Biochemist: The target is a bacterial HIT-like protein, and the binder is an antibody Fv.

Target sequence: MKDCLFCKIVEGSIPADVVAETERVLAFDDINPVAPTHVLIIPKEHVADSVAEITSAEGGLLVEIFGAAAAIARDRGLDRGWRVVTNVGPAAGQTIFHLHFHLMGGWAEPQP

Starting Fv: VH: DVQLQESGPSLVKPSQTLSLTCSVTGDSILKGQWSWIRKFPGNRLEYMGFVRAFGVIYYNPSLKSRISITRDTSKNQYYLDLNSVTTEDTATYYCANNGLKYWGQGTLVTVSA VL: DIVLTQSPATLSVTPGNSVSLSCRASQSIDRFLHWYQQKSHESPRLLIKYASSLESGIPSRFSGSGSGTDFTLSINSVETEDFGMYFCQQSFEFPLTFGGGTKLEIK

Predicted structure:
């Protein structure tokens, strides 16, 4: 998608704080973090607007996404706990319609 | 504990190529985005460009086709080449990581006949 | 390119007093504005990310505010180690650009 903000980040045409990259996945810091670590993990290709649209065809991609999350969590020392969140729809807080996952962790205290 | 260190010649003659190396320790250059910035006499800072994995690069249009940024992941280093330099390219050159959080110490390069 | 205009160019202050440094962008950059300190013979040091987020290890006397086009770096009760140059930098679009700087000096 040429008008998609995340697609532009992938191609390097707008700035982002890139954290990690694999063949099909890009990870970068969220500009409004709600945790000491708050990283967005996205497919490079605009395969879906949200997880509601994925099928078994994206199975390998999802393994790569969660693999990247685990690797980043290890690199950031998040062994005390981390979570992965993906929002579907505006009522759940989705504002960018390019499939993405929030990796969050690093809290000093347990989270609800 | 990410550290960046610039190295290269401090004096370059006009029309030659300025070549610098950034050595990175405490993190892998396979991850993230790796930049070059320069500071002219008089405290003006200019972002030069970046290199990232999978062939993704950015060069400031002000440098046109004179600039090249490459990397060698086996050495955990990335490089700046600036062609056809003039005295106006005299500056302190910095390498920096993602979001320009960690900077090298800087290296002054003087372009003089 | 997005132009960042910093004012004043030089700010003289007695240690213990508070100051504010201004950065104005030539177009809206949302909160994509960052603040750096650079002392003589040192590399730039990141103080504030995204207008108001204080970086780890930076003293709490530093704070940032603003969005859109107008941004402020505040230093409450300036200390002698705070003298030097301060730059704002935008990350809204490439090329990344820097302000011209404010020199903070002892009065």
């Amino acid at each position: 998608m040429k008008d998609c903000l995340f697609c532009k980040i992938v191609e390097g045409s707008i700035p982002a704080d890139v954290v990690a990259e694999t063949e099909r996945v890009l990870a970068f810091d969220d500009i409004n973090p709600v945790a000491p670590t708050h990283v967005l993990i996205i497919p490079k290709e605009h395969v879906a607007d949200s997880v509601a649209e994925i099928t078994s065809a994206e199975g390998g991609l999802l393994v790569e996404i969660f693999g990247a999350a685990a690797a980043i969590a290890r690199d950031r020392g998040l062994d005390r706990g981390w979570r992965v969140v993906t929002n579907v729809g505006p009522a759940a807080g989705q504002t960018i319609f390019h499939l993405h996952f929030h990796l969050m962790g690093g809290w000093a205290e347990p989270q609800p | 504990d990410v550290q960046l260190q610039e190295s290269g010649p401090s004096l370059v003659k006009p029309s030659q190529t300025l070549s610098l190396t950034c050595s990175v320790t405490g993190d892998s250059i396979l991850k993230g985005q790796w930049s070059w910035i320069r500071k002219f006499p008089g405290n003006r800072l200019e972002y030069m460009g970046f290199v990232r994995a999978f062939g993704v690069i950015y060069y400031n249009p002000s440098l046109k086709s004179r600039i090249s940024i490459t990397r060698d992941t086996s050495k955990n280093q990335y490089y700046l080449d600036l062609n056809s330099v003039t005295t106006e390219d005299t500056a302190t050159y910095y390498c920096a990581n993602n979001g320009l959080k960690y900077w090298g110490q800087g290296t002054l390069v003087t372009v003089s006949a | 390119d997005i132009v960042l205009t910093q004012s004043p160019a030089t700010l003289s202050v007695t240690p213990g007093n508070s100051v504010s440094l201004s950065c104005r962008a030539s177009q809206s950059i949302d909160r994509f504005l960052h603040w750096y300190q650079q002392k003589s013979h040192e590399s730039p040091r990141l103080l504030i990310k995204y207008a108001s987020s204080l970086e780890s290890g930076i003293p709490s006397r530093f704070s940032g505010s603003g969005s859109g086009t107008d941004f402020t770096l505040s230093i409450n009760s300036v200390e002698t180690e705070d003298f030097g140059m301060y730059f704002c930098q935008q990350s809204f679009e490439f090329p990344l650009t820097f302000g011209g700087g404010t020199k903070l000096e002892i009065k």

Where is the site?

Structural biologist: It runs from a helix at I9 to E11, through a loop at G12 to V18, into a strand at V19 to E21, and includes T22, E23, L26, I31, N32 and K44. Binder residues carry HC or LC, for heavy or light chain, numbered sequentially along each; unlabelled residues are the target's. Every structure and binding effect here comes from computer prediction rather than laboratory testing.

Biochemist: The first round is HC Q33L+R52H+F54Y. HC Q33 grazes A16 and V18, and HC F54 rests on E21, T22 and E23. HC R52 hydrogen-bonds to the I9 and V10 backbone, touches V18 and L26, and forms a salt bridge with E21. Is the variant worse than the start?

Structural biologist: Yes, predicted to be far worse, with no reliable placement on the target. Histidine probably lacks arginine's reach, though the edits can't be separated. The start remains the incumbent, our best design so far.

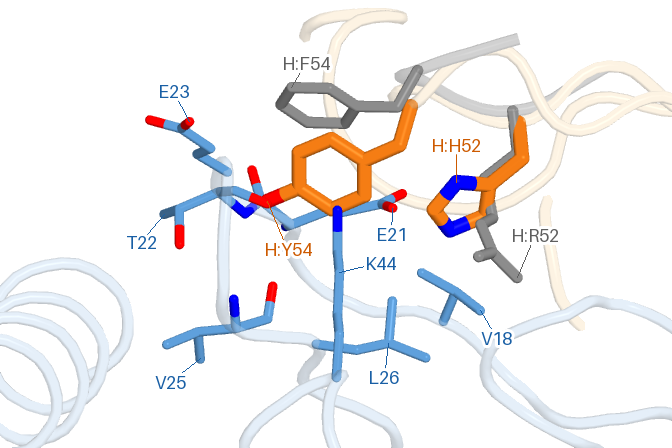
HC R52H+F54Y overlaid on the earlier pose near V18, E21 and E23, with old side chains gray, new ones orange and target residues blue. Throughout, dashed lines are the polar contacts of just the one model drawn; the discussion ignores those that don't recur across predictions.

Biochemist: LC F94 lies against S13, I14 and P15. Can LC F94Y out-bind the incumbent?

Structural biologist: It can, by prediction, and it becomes the incumbent. Tyrosine keeps the same partners, so the contacts don't explain the gain. Its hydroxyl may suit the loop's polar edge.

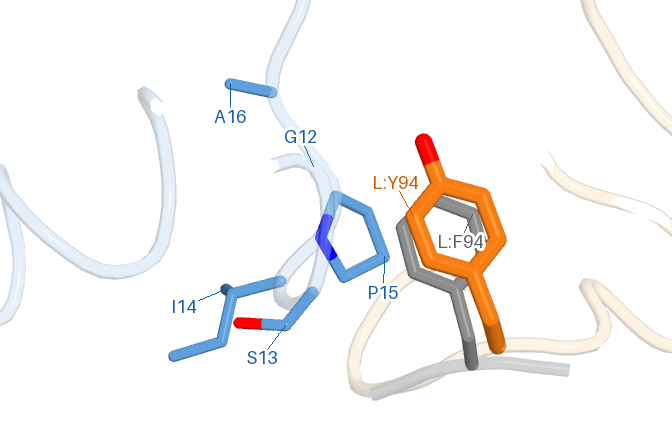
LC F94Y beside S13, I14 and P15.

Biochemist: HC K31 makes a salt bridge with D75, outside the main site. Does HC K31L help or hurt?

Structural biologist: It hurts predicted binding and is dropped. Leucine gives up the bridge and leans on A20. A greasy side chain may be a poor fit at this edge.

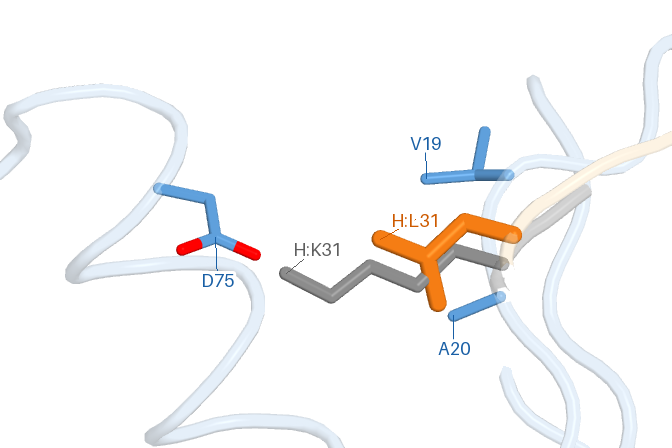
HC K31L with V19, A20 and D75.

Biochemist: Next is HC R52Y+N98I. HC R52 holds the helix backbone and E21, while HC N98 hydrogen-bonds to the A16 and V18 backbone and touches D17. How does affinity change?

Structural biologist: Predicted affinity falls sharply, and no dependable complex emerges. Isoleucine's side chain can't hydrogen-bond and tyrosine has no positive charge, so either could be responsible. Neither is kept.

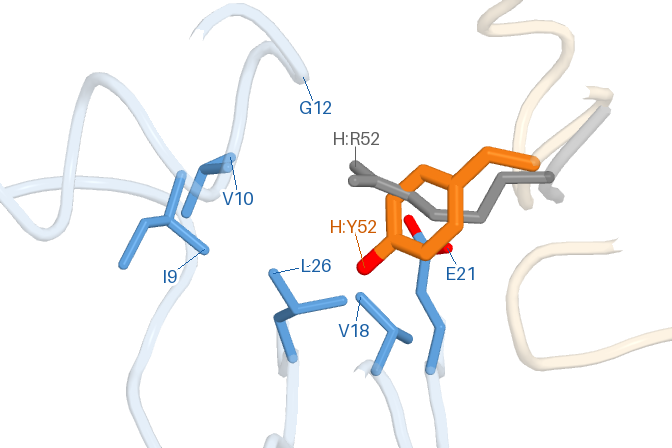
HC R52Y overlaid on the earlier pose near I9, V10 and E21.

Biochemist: HC L30 skims E21, HC F54 covers E21 to E23, and HC V56 brushes E11 and G12. Is HC L30F+F54Y+V56I a good idea or a bad one?

Structural biologist: Neither, really. Modelled binding holds steady, so the incumbent stays. HC Y54 adds a hydrogen bond to the E23 backbone and HC F50 now meets G12, while the other two edited residues remain peripheral. Extra contacts needn't bring a gain.

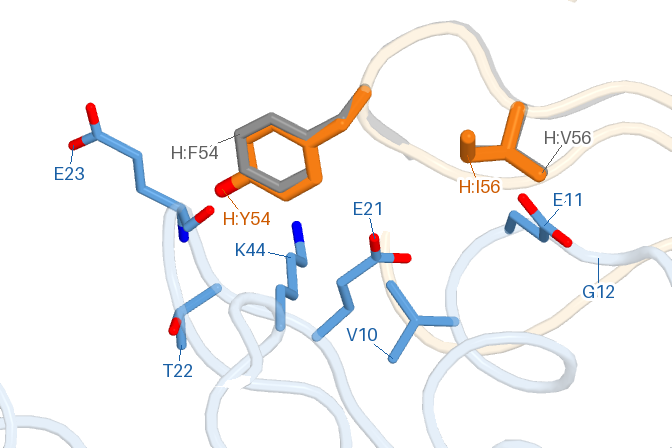
HC F54Y+V56I near E11, G12, E21 and E23.

Biochemist: HC V56 only just reaches the target, and HC N98 bonds to the loop backbone. Is HC V56K+N98M bad news?

Structural biologist: Yes, binding is predicted to weaken, so both are discarded. HC K56 bonds to the E11 backbone, but HC M98 merely rests against P15 and A16. HC R52 also loses its bond to I9, and LC Y94 leaves S13. The lost hydrogen bonds plausibly outweigh the new one.

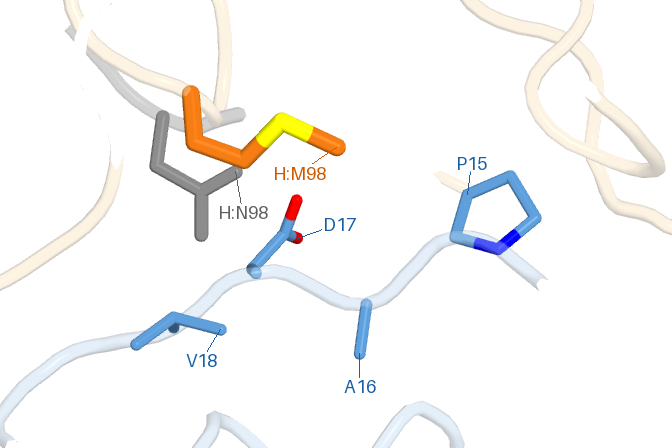
HC N98M beside P15, A16, D17 and V18.

Biochemist: Now HC G32D+R52E+F54W. HC G32 lies lightly against V18 to A20, HC R52 pairs with E21, and HC F54 sits on E21 to E23. Is this worse than the incumbent?

Structural biologist: Yes, far worse in prediction, without a credible pose, and it is set aside. It brings negative charge toward acidic E21 and adds bulk at two positions; any of that could contribute.

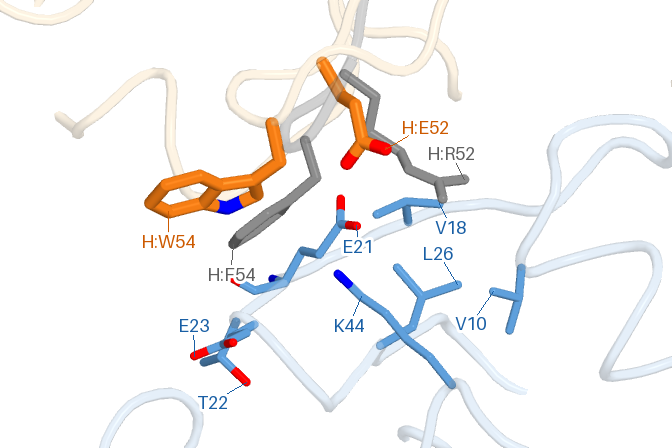
HC R52E+F54W overlaid on the earlier pose near V10, E21 and E23.

Biochemist: HC R52D comes alone, replacing the arginine that links I9, V10 and E21. Can it out-bind the incumbent?

Structural biologist: No, it's predicted to fall far short, and its position on the target is unresolved. This edit alone is enough. Aspartate is short, can't donate hydrogen bonds to backbone carbonyls, and probably repels E21. Arginine stays.

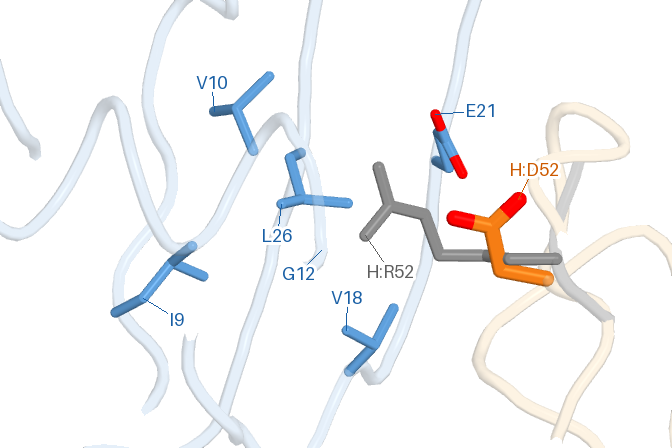
HC R52D overlaid on the earlier pose near I9, V10 and E21.

Biochemist: LC R31 hydrogen-bonds to N32, framework residue LC K49 forms a salt bridge with D17, and LC F92 grazes P15. Does LC R31V+K49Y+F92Y help or hurt?

Structural biologist: It hurts computed binding and isn't kept. The Fv adopts a different pose: LC V31 has no lasting partner, LC Y49 meets P15 and I31, and LC Y92 reaches K2 and K8. The lost polar links may have helped orient the light chain.

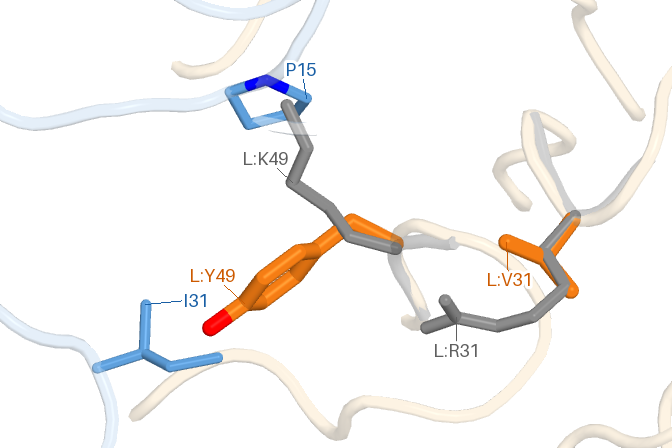
LC K49Y+R31V near P15 and I31, with the old binder overlaid on the new pose.

Biochemist: HC N98 bonds to the A16 and V18 backbone, and LC F92 sits at the fringe of P15. How does HC N98S+F92R, the latter edit on LC, change affinity?

Structural biologist: It probably raises it, and this is the new incumbent. HC S98 keeps those backbone bonds, HC Q33 settles against V18, and LC R92 still only grazes P15. A smaller polar residue may let the loop sit closer, but neither edit can claim the credit alone.

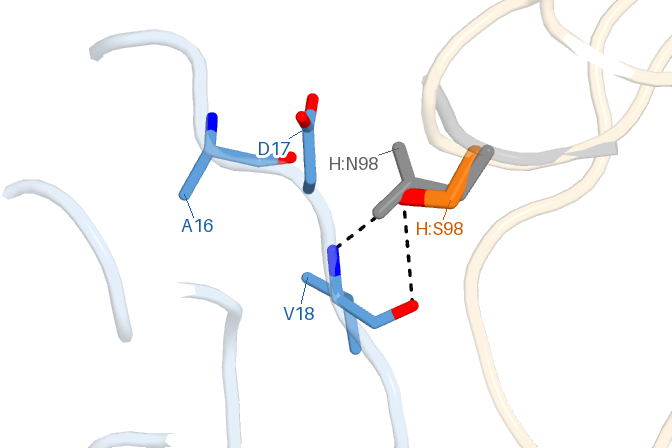
HC N98S beside A16, D17 and V18.

Biochemist: HC S98 now holds that backbone, and LC F32 lies against I31. Is HC S98Y + LC F32V a good idea or a bad one?

Structural biologist: A bad one; predicted binding drops steeply, and the incumbent stands. HC Y98 loses the backbone bonds and LC V32 hardly reaches I31. HC Q33 also leaves V18, and HC R52 leaves L26. Tyrosine seems too large for its spot, and valine too small.

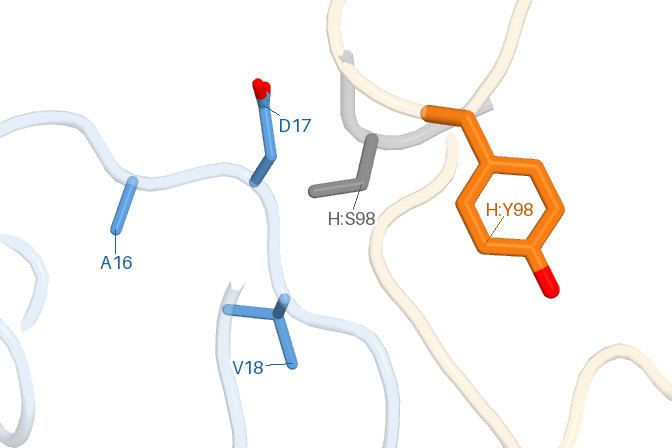
HC S98Y beside A16, D17 and V18.

Biochemist: HC L30 skims E21, HC K31 pairs with D75, and LC E93 brushes P15. Is HC L30S+K31N + LC E93Q bad news?

Structural biologist: It's neither good nor bad in the model, so nothing is adopted. HC S30 drifts clear, HC N31 touches A20, LC Q93 remains marginal, and HC S98 loses its bond to A16. The D75 bridge looks dispensable, so its loss may not be all that hurt HC K31L.

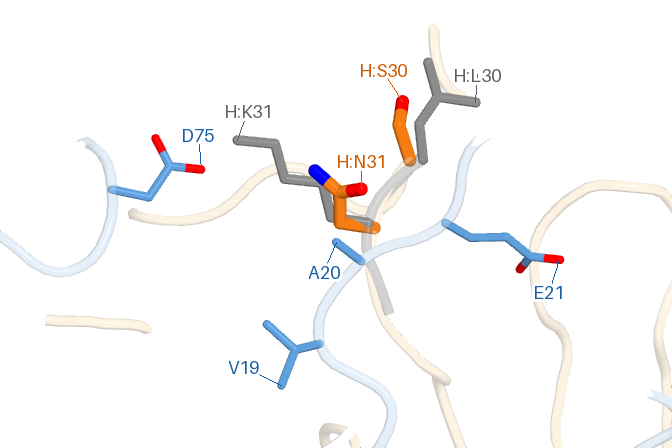
HC K31N+L30S near A20, E21 and D75.

Biochemist: LC E93 is at the margin of P15, and LC Y94 spans S13 to P15. Is LC E93W+Y94N worse than the incumbent?

Structural biologist: Yes, it's predicted to be worse and is dropped. LC W93 meets I14, while LC N94 bonds to the G12 backbone and keeps P15 but loses S13 and I14. HC S98 also releases A16. The new contacts apparently can't replace a ring lying along the loop.

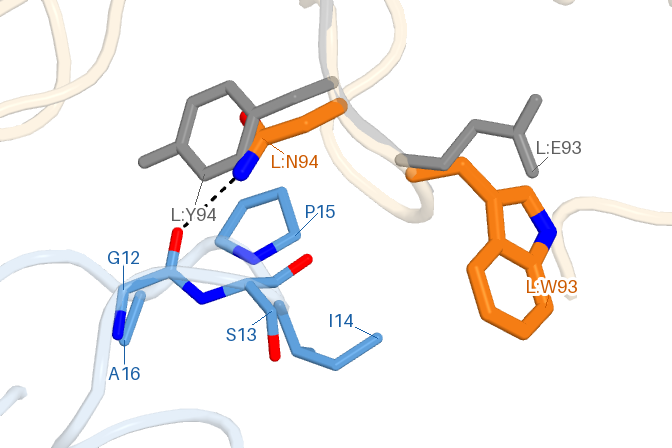
LC Y94N+E93W along G12 to A16.

Biochemist: HC L30 and HC A53 both graze E21, and HC K31 pairs with D75. Can HC L30S+K31N+A53G out-bind the incumbent?

Structural biologist: Yes, the prediction says it can, and it takes over. HC N31 touches A20, and HC S30 and HC G53 skim E21. HC R52 actually loses V18 and its E21 salt bridge, so contacts don't explain the gain. Glycine may relax the binder's loop, but the similar variant that tied also carried LC E93Q, so glycine's effect isn't isolated.

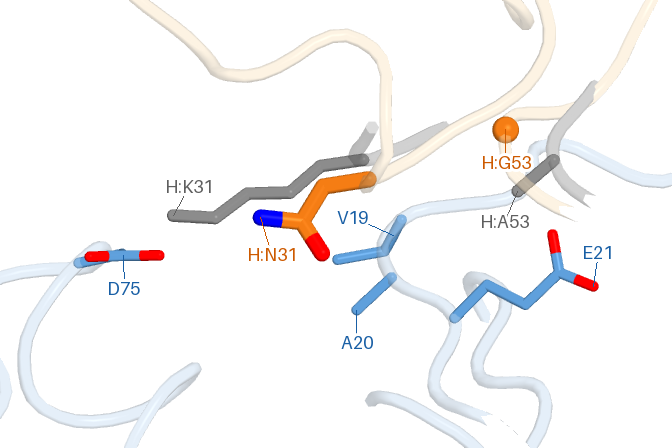
HC K31N+A53G near A20, E21 and D75.

Biochemist: HC R52 now has only its hydrogen bonds to the I9 and V10 backbone. Does HC R52L help or hurt?

Structural biologist: It hurts predicted binding greatly, leaving no trustworthy pose, so arginine is retained. Leucine's side chain can't make those bonds. Since the incumbent manages without the E21 bridge, gripping the helix backbone looks like arginine's main job.

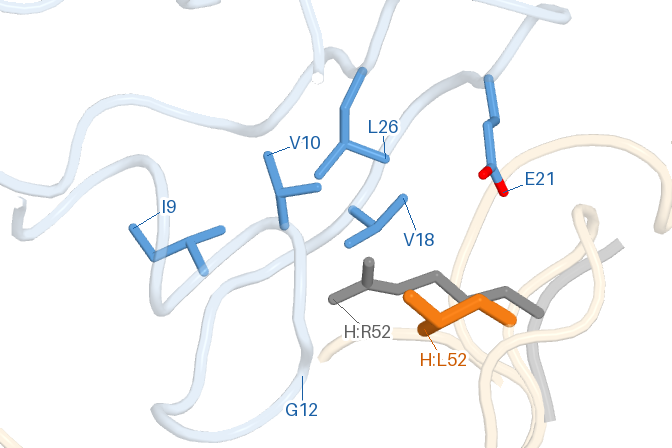
HC R52L overlaid on the earlier pose near I9, V10 and E21.

Biochemist: HC G53 grazes E21, and LC R31 hydrogen-bonds to N32. How does HC G53A + LC R31Y change affinity?

Structural biologist: It probably lowers it, and neither is carried forward. LC Y31 keeps the N32 bond and adds I31, while HC R52 regains V18 and the E21 bridge. However, HC S98 loses its A16 bond and its close fit against V18. That may be the cost, though either edit could cause it.

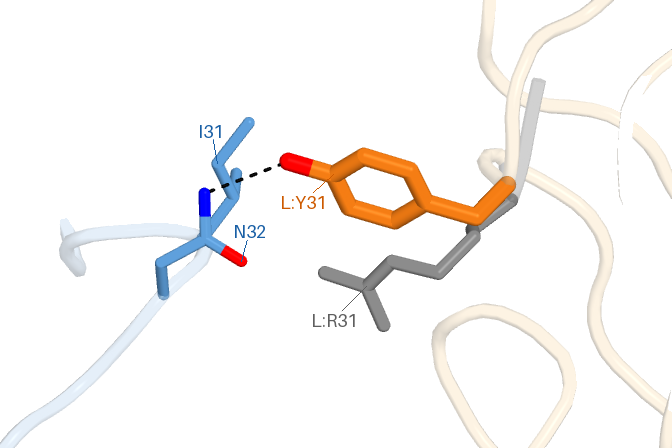
LC R31Y beside I31 and N32.

Biochemist: HC F54 rests on E21 to E23, and LC Y94 on S13 to P15. Is HC F54R + LC Y94V a good idea or a bad one?

Structural biologist: A bad one, as modelled binding drops, and the incumbent stays. HC R54 keeps its neighbours and bonds to the T22 backbone, but puts positive charge near K44. LC V94 loses I14. Repulsion and reduced coverage are both plausible causes.

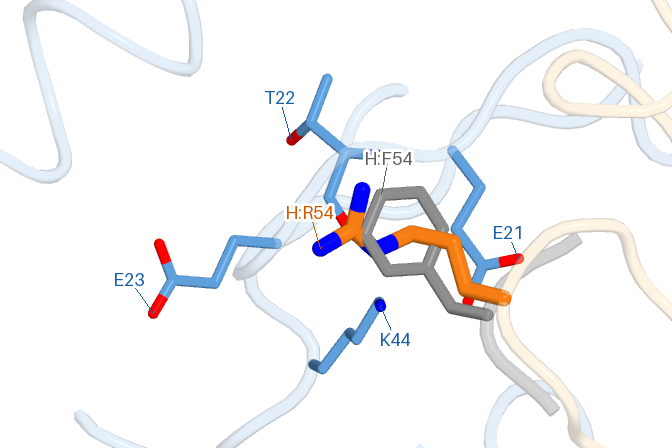
HC F54R with E21, T22, E23 and K44.

Biochemist: Which design is best overall?

Structural biologist: The one carrying HC L30S+K31N+A53G+N98S and LC F92R+F94Y. It is predicted to bind far better than the start, with a confidently modelled interface.

Final Fv: VH: DVQLQESGPSLVKPSQTLSLTCSVTGDSISNGQWSWIRKFPGNRLEYMGFVRGFGVIYYNPSLKSRISITRDTSKNQYYLDLNSVTTEDTATYYCANSGLKYWGQGTLVTVSA VL: DIVLTQSPATLSVTPGNSVSLSCRASQSIDRFLHWYQQKSHESPRLLIKYASSLESGIPSRFSGSGSGTDFTLSINSVETEDFGMYFCQQSREYPLTFGGGTKLEIK

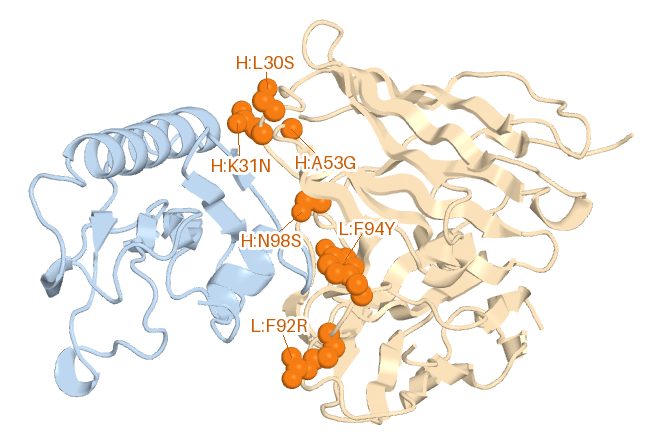
The whole final complex, with the target pale blue, the binder pale orange and side chains that differ from the start as orange spheres.

Biochemist: What does this target want from a binder?

Structural biologist: The predictions favor side chains that hydrogen-bond to its backbone: long arginine at HC 52 for I9 and V10, and a small polar residue, here serine, at HC 98 for A16 and V18. Around those they favor aromatic rings, with tyrosine at LC 94 along S13 to P15, phenylalanine or perhaps tyrosine at HC 54 over E21 to E23, and phenylalanine at LC 32 against I31.

The best design also keeps LC K49 and LC Y50 on D17, LC R31 on N32 and LC L96 on P15, while doing without the salt bridges to D75 and E21.

The predictions argue against replacing HC R52 or putting leucine at HC 31. Less certainly, since those edits came in combinations, they disfavor bulky or greasy residues at HC 98, shrinking the rings at LC 32 and LC 94, and positive charge near K44.